# Substitutions in an antibody against ribosomal protein uS8

The target is bacterial small ribosomal subunit protein uS8: MNTDPIADFLTRVRNASSARKKVVEIPASNTKKAMTKILFEKGYISNYKFEEDDKQGVIKIALKYNPSTKTPAITKLQRISSPGLRKYSNSKELPRVLNGLGIAIVSTSKGVVTDKEARTQNIGGEVLCYVY

The starting binder is an antibody Fv: VH: DVQLQESGPSLVKPSQTLSLTCSVTGDSESGPPWSWIRKFPGNRLEYMGYVFFSGRTKYNPSLKSRISITRDTSKNQYYLDLNSVTTEDTATYYCANPYLDYWGQGTLVTVSA VL: DIVLTQSPATLSVTPGNSVSLSCRASQSIVDDLHWYQQKSHESPRLLIKAADTLASGIPSRFSGSGSGTDFTLSINSVETEDFGMYFCQQAETFPLTFGGGTKLEIK

Modelled complex:
Amino acid sequence: MNTDPIADFLTRVRNASSARKKVVEIPASNTKKAMTKILFEKGYISNYKFEEDDKQGVIKIALKYNPSTKTPAITKLQRISSPGLRKYSNSKELPRVLNGLGIAIVSTSKGVVTDKEARTQNIGGEVLCYVY
Amino acid sequence: DVQLQESGPSLVKPSQTLSLTCSVTGDSESGPPWSWIRKFPGNRLEYMGYVFFSGRTKYNPSLKSRISITRDTSKNQYYLDLNSVTTEDTATYYCANPYLDYWGQGTLVTVSA
Amino acid sequence: DIVLTQSPATLSVTPGNSVSLSCRASQSIVDDLHWYQQKSHESPRLLIKAADTLASGIPSRFSGSGSGTDFTLSINSVETEDFGMYFCQQAETFPLTFGGGTKLEIK
């Protein structure tokens, strides 16, 4: 049983990136799909694909590396809210990760968004992770 | 507790490469990345780019192919190289933390023939 | 790039009087606007973060307000140590950009 599927998602991406893999495959969920879209939109991954299987589906992520230095586009994926200790924030107090050089991914009543999008919409939520 | 100090030549000739070092000492409250900012005569500030300890960088598009920011994590030093300088690159150069609340003291670099 | 326009370019004030400095962004930056002070031969010093939050160690005579595109730094009862340059800076969109500055000088 996976007690923290978001932590599992982050760990699989982190491990694949550290191992310099080209693609990582992760069992899908609506939250993981939304997080994947954010990672793509913010330039942390090069591409993604959602594929159906006879279960919940699969997320395929094409990892991104600098072509010259070979460094990963993702420096850190930090789990913030966990089942053992949930972390919520209102829109005013949402963290600015490294002064905007990173992002916080937030689960809100309007969906899974970045801290920047949540502040623009003036909504708070559960802070899922930091990415930078 | 963090201390940032810029060092390098104060005079560089046109067409040469401007090379500066940011030495970081003390406990870091912000951690990487480290940023380079410059202040031109006339008080215009320009954010140049940043580097993480991992080597990941991002540069102001205005500096595009001229800028390179690198690091030596064993020395806790971060390097700025700016190629093909002109007199318009004369400025005081600063390094700073990501939140821009800790700045080095700055180093004036003059580009003159 | 987001352009930050500061006005006035120079503001002359007698110590004890209050002043307001303006910063206008070329597009909405929500509240991601920060204010710095720089005195001669010193590095910039953060005063206000996120439009209205006083940075650690900054006197309460400094305050900030605004959102979207129009922002104001206020200094209540200016002291002689307050003279110098003031810059606004946005962190909403990379590259980070600064305003052209306002010089606060003694009248």
């Amino acid at each position: 049983m996976n007690t923290d599927p978001i932590a599992d998602f982050l760990t699989r991406v982190r491990n694949a990136s550290s191992a310099r893999k080209k693609v990582v495959e992760i069992p899908a969920s609506n939250t993981k799909k939304a997080m994947t879209k954010i990672l793509f939109e913010k330039g942390y991954i090069s591409n993604y694909k959602f594929e159906e299987d006879d279960k919940q589906g699969v997320i395929k992520i094409a990892l991104k590396y600098n072509p010259s230095t070979k460094t990963p586009a993702i420096t850190k994926l930090q789990r913030i809210s966990s089942p053992g200790l949930r972390k919520y924030s209102n829109s005013k107090e949402l963290p600015r990760v490294l002064n905007g050089l990173g992002i916080a991914i937030v689960s809100t009543s309007k969906g899974v968004v970045t801290d920047k999008e949540a502040r623009t919409q003036n909504i708070g939520g559960e802070v899922l992770c930091y990415v930078y | 507790d963090v201390q940032l100090q810029e060092s390098g030549p104060s005079l560089v000739k046109p067409s040469q490469t401007l090379s500066l070092t940011c030495s970081v000492t003390g406990d870091s409250e912000s951690g990487p990345p480290w940023s380079w900012i410059r202040k031109f005569p006339g008080n215009r500030l320009e954010y140049m780019g940043y580097v993480f300890f991992s080597g990941r960088t991002k540069y102001n598009p205005s500096l595009k192919s001229r800028i390179s920011i690198t690091r030596d994590t064993s020395k806790n030093q971060y390097y700025l190289d700016l190629n093909s300088v002109t007199t318009e690159d004369t400025a005081t150069y600063y390094c700073a933390n990501p939140y821009l609340d800790y700045w080095g003291q700055g180093t004036l670099v003059t580009v003159s023939a | 790039d987001i352009v930050l326009t500061q006005s006035p370019a120079t503001l002359s004030v007698t110590p004890g009087n209050s002043v307001s400095l303006s910063c206008r962004a070329s597009q909405s930056i929500v509240d991601d606007l920060h204010w710095y002070q720089q005195k001669s031969h010193e590095s910039p010093r953060l005063l206000i973060k996120a439009a209205d939050t006083l940075a650690s160690g900054i006197p309460s005579r400094f305050s900030g307000s605004g959102s979207g595109t129009d922002f104001t730094l206020s200094i209540n009862s200016v002291e002689t140590e307050d003279f110098g340059m003031y810059f606004c800076q946005q962190a909403e969109t990379f590259p980070l950009t600064f305003g052209g500055g306002t010089k606060l000088e003694i009248k």

Residues are numbered sequentially along each chain, with HC and LC marking the antibody's heavy and light chains. All structures and binding effects here are computed, and none has been measured.

The site centers on a target loop containing Arg96, Leu98, Asn99 and Leu101. The HC also reaches target Ala73, Thr75 and Tyr132, while the LC reaches Lys92 and Lys116. Each mutant is built on, and compared with, the best design so far, called the incumbent.

## Mutant 1

HC Pro33 and HC Pro98 both rest against target Leu98, and LC Asp32 forms a salt bridge with target Arg96. What does HC Pro33Val/HC Pro98Leu/LC Asp32Trp do?

It comes out behind in the prediction. The tryptophan lies against target Arg96, Gly100 and Lys116 but cannot form the salt bridge, and the backbone hydrogen bond from HC 98 to target Asn99 disappears. These polar losses may outweigh the added bulk.

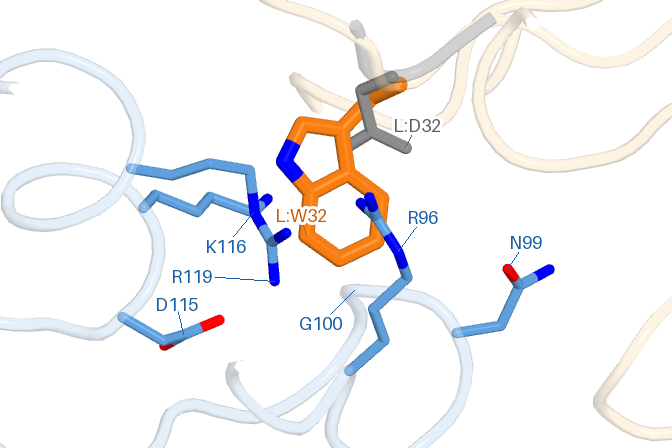
LC Asp32Trp near target Arg96, Gly100 and Lys116, with the old side chain gray, the new one orange and target residues blue. Throughout, dashed lines are the polar contacts of just the one model drawn; the text follows the consensus of the predictions, so the two can differ.

## Mutant 2

HC Phe53 has no lasting contact, whereas HC Pro98 and HC Tyr99 both engage target Leu98 and Asn99. How does HC Phe53Leu/HC Pro98Ala/HC Tyr99Asp fare?

The combination is computed to be unfavorable. The alanine still meets target Leu98 but loses the backbone bond to Asn99, and the aspartate only grazes both. A looser hold on this loop is plausible, though no single substitution can be blamed.

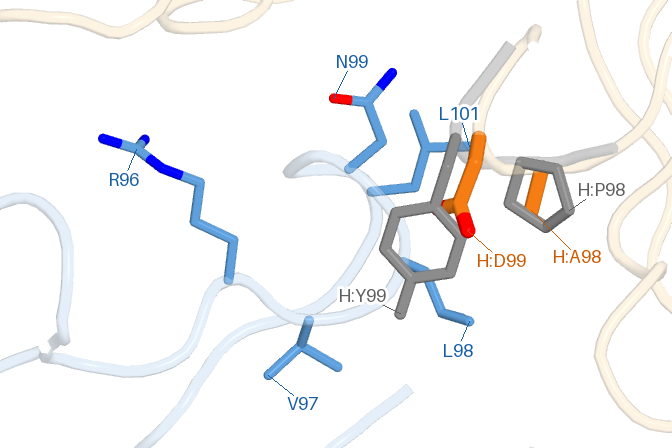
HC Tyr99Asp and HC Pro98Ala beside target Leu98 and Asn99.

## Mutant 3

HC Pro33 touches target Leu98, HC Tyr99 hydrogen-bonds to that leucine's backbone, and HC Ser54 bonds to target Thr75. What follows from HC Pro33Ala/HC Ser54Asn/HC Tyr99Asp?

The result is a predicted gain, and this becomes the incumbent. HC Asn54 both bonds to and nestles against target Thr75, while HC Asp99 bonds to the backbone of target Asn99. HC Ala33 loses contact, but HC Pro32 now meets target Leu98 and Tyr132. The loop may have settled into a closer fit, with the credit undivided among the substitutions.

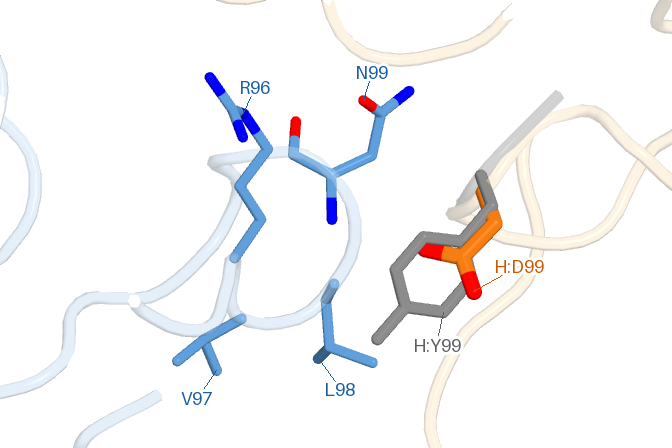
HC Tyr99Asp beside target Leu98 and Asn99.

## Mutant 4

HC Asn54 holds target Thr75, and LC His34 only brushes target Asn99. What is the effect of HC Asn54His/LC His34Ile?

It is predicted to impair binding greatly. Neither new side chain makes more than a glancing contact, and both the HC 54 bond to target Thr75 and the HC Pro98 bond to target Asn99 vanish. A histidine ring may not reproduce the amide's geometry, although the isoleucine could also contribute.

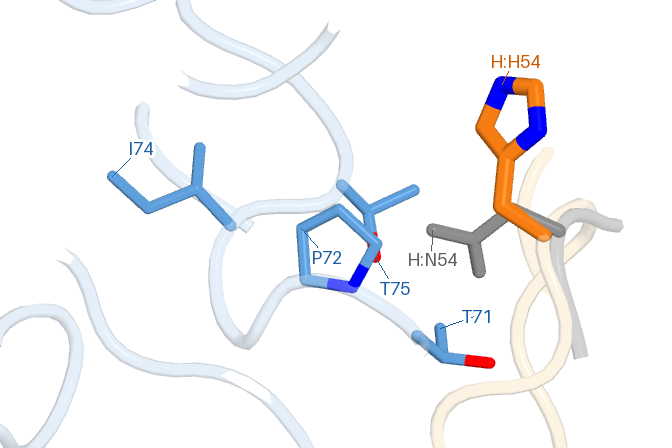
HC Asn54His near target Thr71 and Thr75.

## Mutant 5

HC Asp99 hydrogen-bonds to the backbone of target Asn99. How does HC Asp99Asn compare?

It is predicted to be tolerated, with essentially no change, so the incumbent stays. The asparagine makes the same bond, suggesting that the negative charge is dispensable.

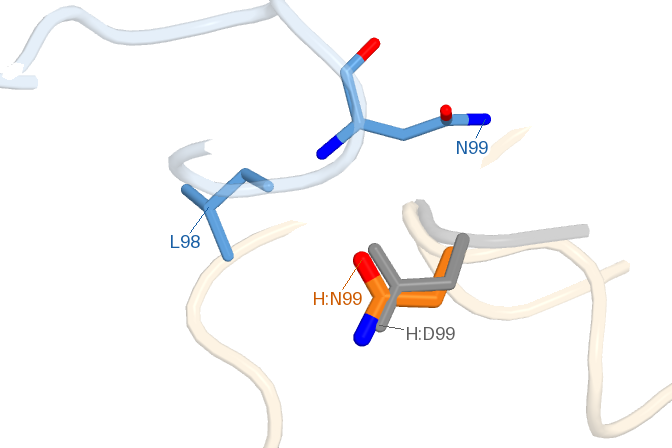
HC Asp99Asn beside target Leu98 and Asn99.

## Mutant 6

HC Phe53 now leans on target Thr75, HC Gly55 skims target Thr71, and LC Asp32 pairs with target Arg96. What happens with HC Phe53Met/HC Gly55Asn/LC Asp32Tyr?

The prediction is a loss. Both HC positions lose touch. The tyrosine bonds to target Asp115 and Arg119, but the salt bridge goes, as do LC Val30's contacts with target Arg119 and Thr120. As in mutant 1, an aromatic ring may be a poor trade for this charge pair.

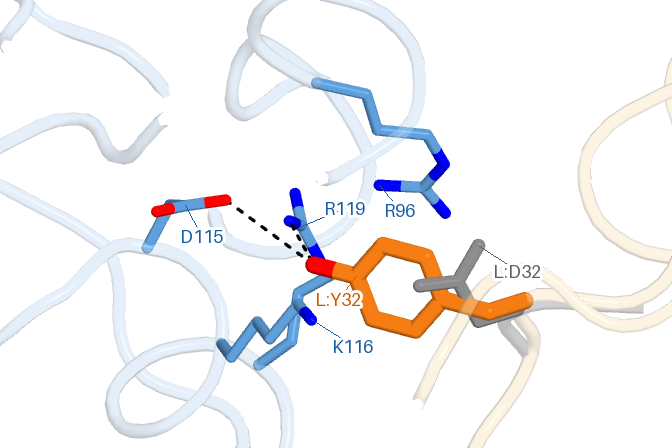
LC Asp32Tyr among target Arg96, Asp115, Lys116 and Arg119.

## Mutant 7

HC Pro32 sits against target Leu98 and Tyr132, while HC Arg56 bonds to target Thr75 and the Ala73 backbone. Where does HC Pro32Met/HC Arg56His land?

It comes out far behind in the prediction, and the complex cannot be modelled reliably. No contacts can be read, but histidine lacks arginine's reach and methionine lacks proline's rigidity, and either could matter.

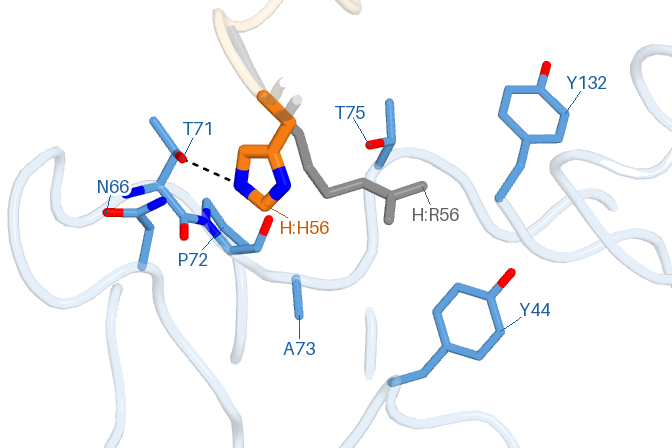
HC Arg56His with target Ala73, Thr75 and their neighbors.

## Mutant 8

HC Phe52 spans target Thr75, Leu98 and Tyr132, HC Pro98 holds the central loop, and LC Ala50 just reaches target Arg96. What comes of HC Phe52Ile/HC Pro98Val/LC Ala50Lys?

This is predicted to be severely damaging, and the binder's placement becomes uncertain. Possible causes include losing a broad aromatic face, losing proline's constraint, and putting a positive charge near target Arg96.

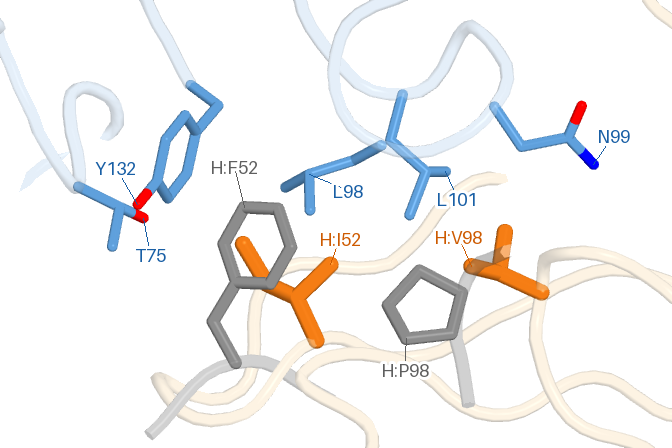
HC Phe52Ile and HC Pro98Val near target Thr75, Leu98 and Tyr132.

## Mutant 9

HC Gly31, in CDR-H1, makes no sustained contact with the target. Does HC Gly31Ile matter?

It is predicted to improve binding and joins the incumbent. The isoleucine makes no sustained contact either, so contacts do not explain the result. Replacing a flexible glycine might steady the neighboring HC Pro32.

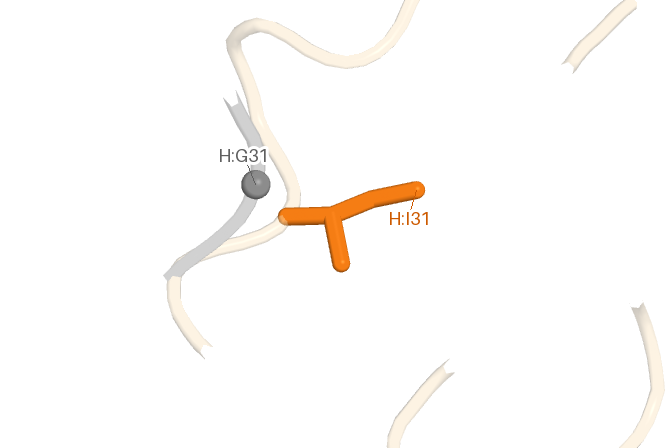
HC Gly31Ile, with no target residue close enough to be drawn.

## Mutant 10

HC Phe52 covers target Thr75, Leu98 and Tyr132, and HC Arg56 reaches target Ala73 and Thr75. How does HC Phe52Asp/HC Arg56Gly perform?

It gives a large predicted loss, with no trustworthy binding geometry. Aspartate would put a charge against a largely nonpolar patch, and glycine has no side chain to replace arginine's hydrogen bonds. Either might be responsible.

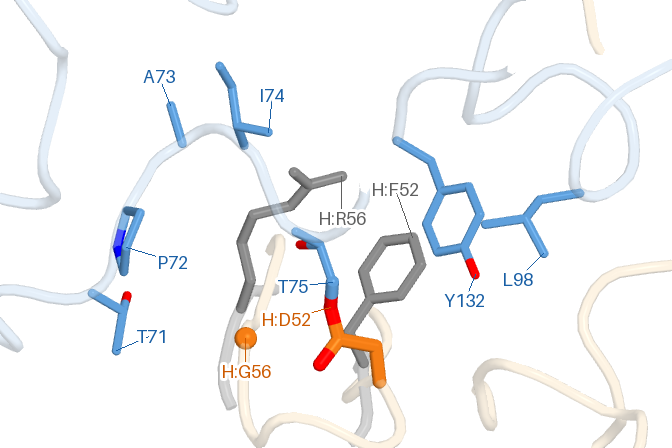
HC Arg56Gly and HC Phe52Asp near target Ala73, Thr75, Leu98 and Tyr132.

## Mutant 11

HC Pro98 touches target Leu98 and bonds through its backbone to target Asn99. What does HC Pro98Ala do alone?

It is computed to be unfavorable. The leucine contact survives, but the backbone bond is lost, as is HC Asn54's bond to target Thr75, despite a new salt bridge from LC Asp32 to target Arg119. Proline's ring probably holds the backbone in position, which fits the same bond's loss in mutants 1 and 2.

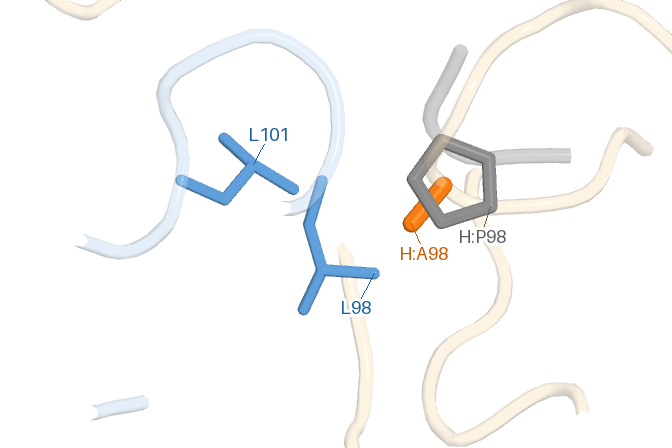
HC Pro98Ala beside target Leu98 and Leu101.

## Mutant 12

LC Ala50 bonds through its backbone to target Lys92, LC Ala91 abuts target Asn99, and LC Phe94 has no stable contact. What about LC Ala50Val/LC Ala91Pro/LC Phe94Leu?

The mutant falls behind in the prediction. Both contacts persist, the valine adds one with target Arg96, and new hydrogen bonds reach target Asn99 and Lys116. LC Val30 slips off target Arg119, but the contacts offer no clear explanation.

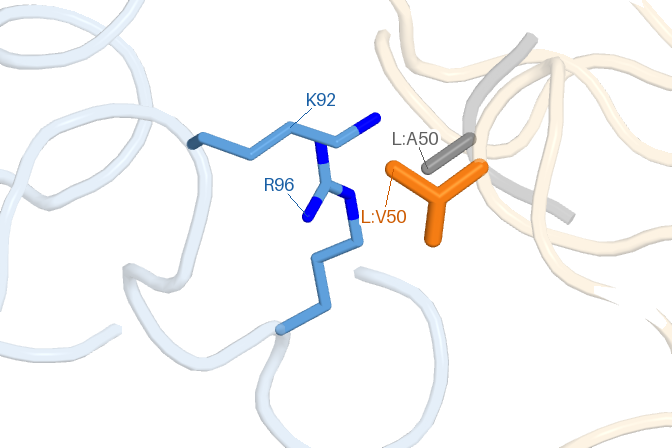
LC Ala50Val beside target Lys92 and Arg96.

## Mutant 13

HC Tyr50 lies against target Leu101, LC Asp52 pairs with target Lys92, and LC Thr93 grazes target Lys116. How does HC Tyr50Trp/LC Asp52Ser/LC Thr93Arg compare?

It is predicted to impair binding. The tryptophan keeps the leucine contact, but neither LC replacement engages the target. Losing a salt bridge and adding positive charge probably suit this basic surface poorly.

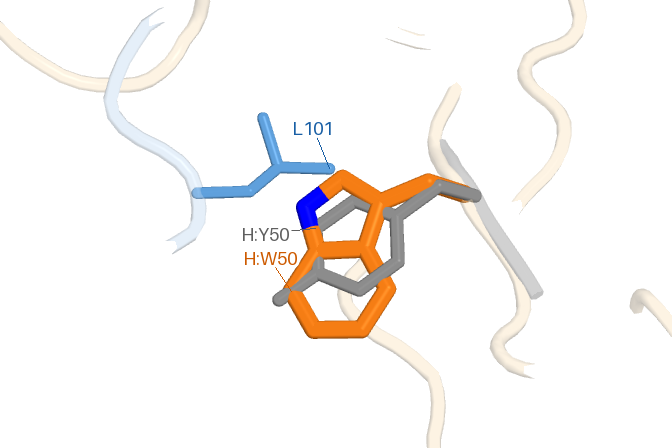
HC Tyr50Trp beside target Leu101.

## Mutant 14

HC Tyr50 touches target Leu101, while LC Glu92 rests on target Lys116 and bonds to it through its backbone. What results from HC Tyr50Asn/LC Glu92Gln?

The pair is predicted to be advantageous and becomes the incumbent. The asparagine still meets target Leu101, the glutamine keeps the backbone bond, and LC Ala91 adds another to target Lys116. Some contacts fade, including HC Phe52's with target Leu98 and HC Arg56's with target Thr75. A smaller HC 50 may let the binder reseat, but neither substitution is isolated.

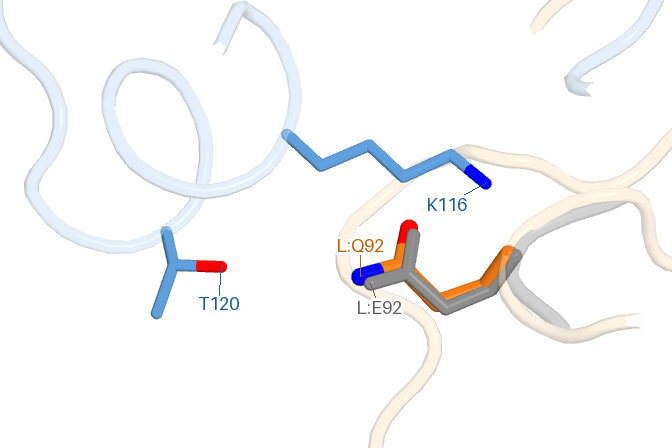
LC Glu92Gln near target Lys116 and Thr120.

## Mutant 15

HC Asn50 contacts target Leu101, and HC Arg56 bonds to the backbone of target Ala73. What does HC Asn50Phe/HC Arg56Gln bring?

It brings a large predicted loss. The phenylalanine keeps the leucine contact, but the glutamine merely skirts the Ala73 loop, and HC Asn54 loses its bond to target Thr75. Together with mutants 7 and 10, this suggests that arginine's reach anchors this edge.

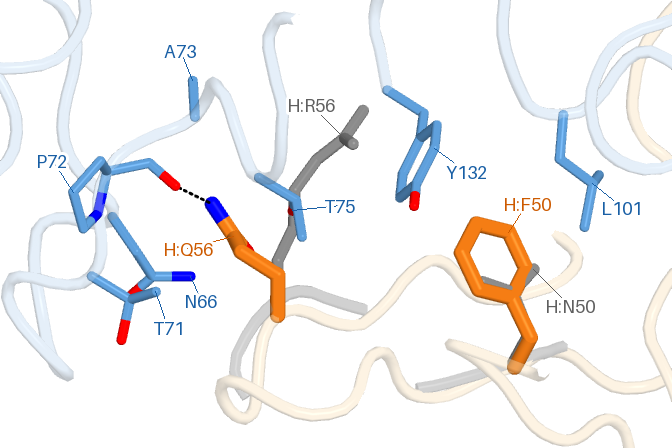
HC Arg56Gln and HC Asn50Phe near target Ala73, Thr75 and Leu101.

## The resulting design

Mutant 14 is the best overall, far ahead of the start in the prediction and with a confidently modelled interface. It carries HC Gly31Ile/HC Pro33Ala/HC Tyr50Asn/HC Ser54Asn/HC Tyr99Asp/LC Glu92Gln.

Its sequence is: VH: DVQLQESGPSLVKPSQTLSLTCSVTGDSESIPAWSWIRKFPGNRLEYMGNVFFNGRTKYNPSLKSRISITRDTSKNQYYLDLNSVTTEDTATYYCANPDLDYWGQGTLVTVSA VL: DIVLTQSPATLSVTPGNSVSLSCRASQSIVDDLHWYQQKSHESPRLLIKAADTLASGIPSRFSGSGSGTDFTLSINSVETEDFGMYFCQQAQTFPLTFGGGTKLEIK

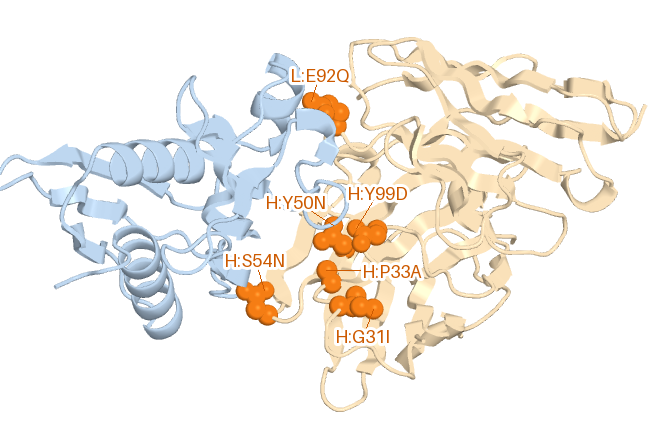
The final complex, with the target pale blue, the binder pale orange and side chains that differ from the start as orange spheres.

## What this target wants

At the central loop, the predictions favor proline at HC 98 and either aspartate or asparagine at HC 99. Around target Ala73, Thr75, Leu98 and Tyr132, they favor a rigid HC Pro32, an aromatic HC Phe52, a compact hydrogen-bonding HC Asn54 and a long HC Arg56. Target Leu101 needs no aromatic partner at HC 50, and isoleucine is preferred to glycine at HC 31.

On the basic side, they favor aspartates at LC 31, 32 and 52 facing target Lys92 and Arg96, with backbone bonds from LC 91 and 92 to target Lys116. They argue against replacing HC Pro98 and, on evidence from combined substitutions only, against shortening HC Arg56, removing the HC Phe52 ring, giving up the LC salt bridges or adding positive charge near them.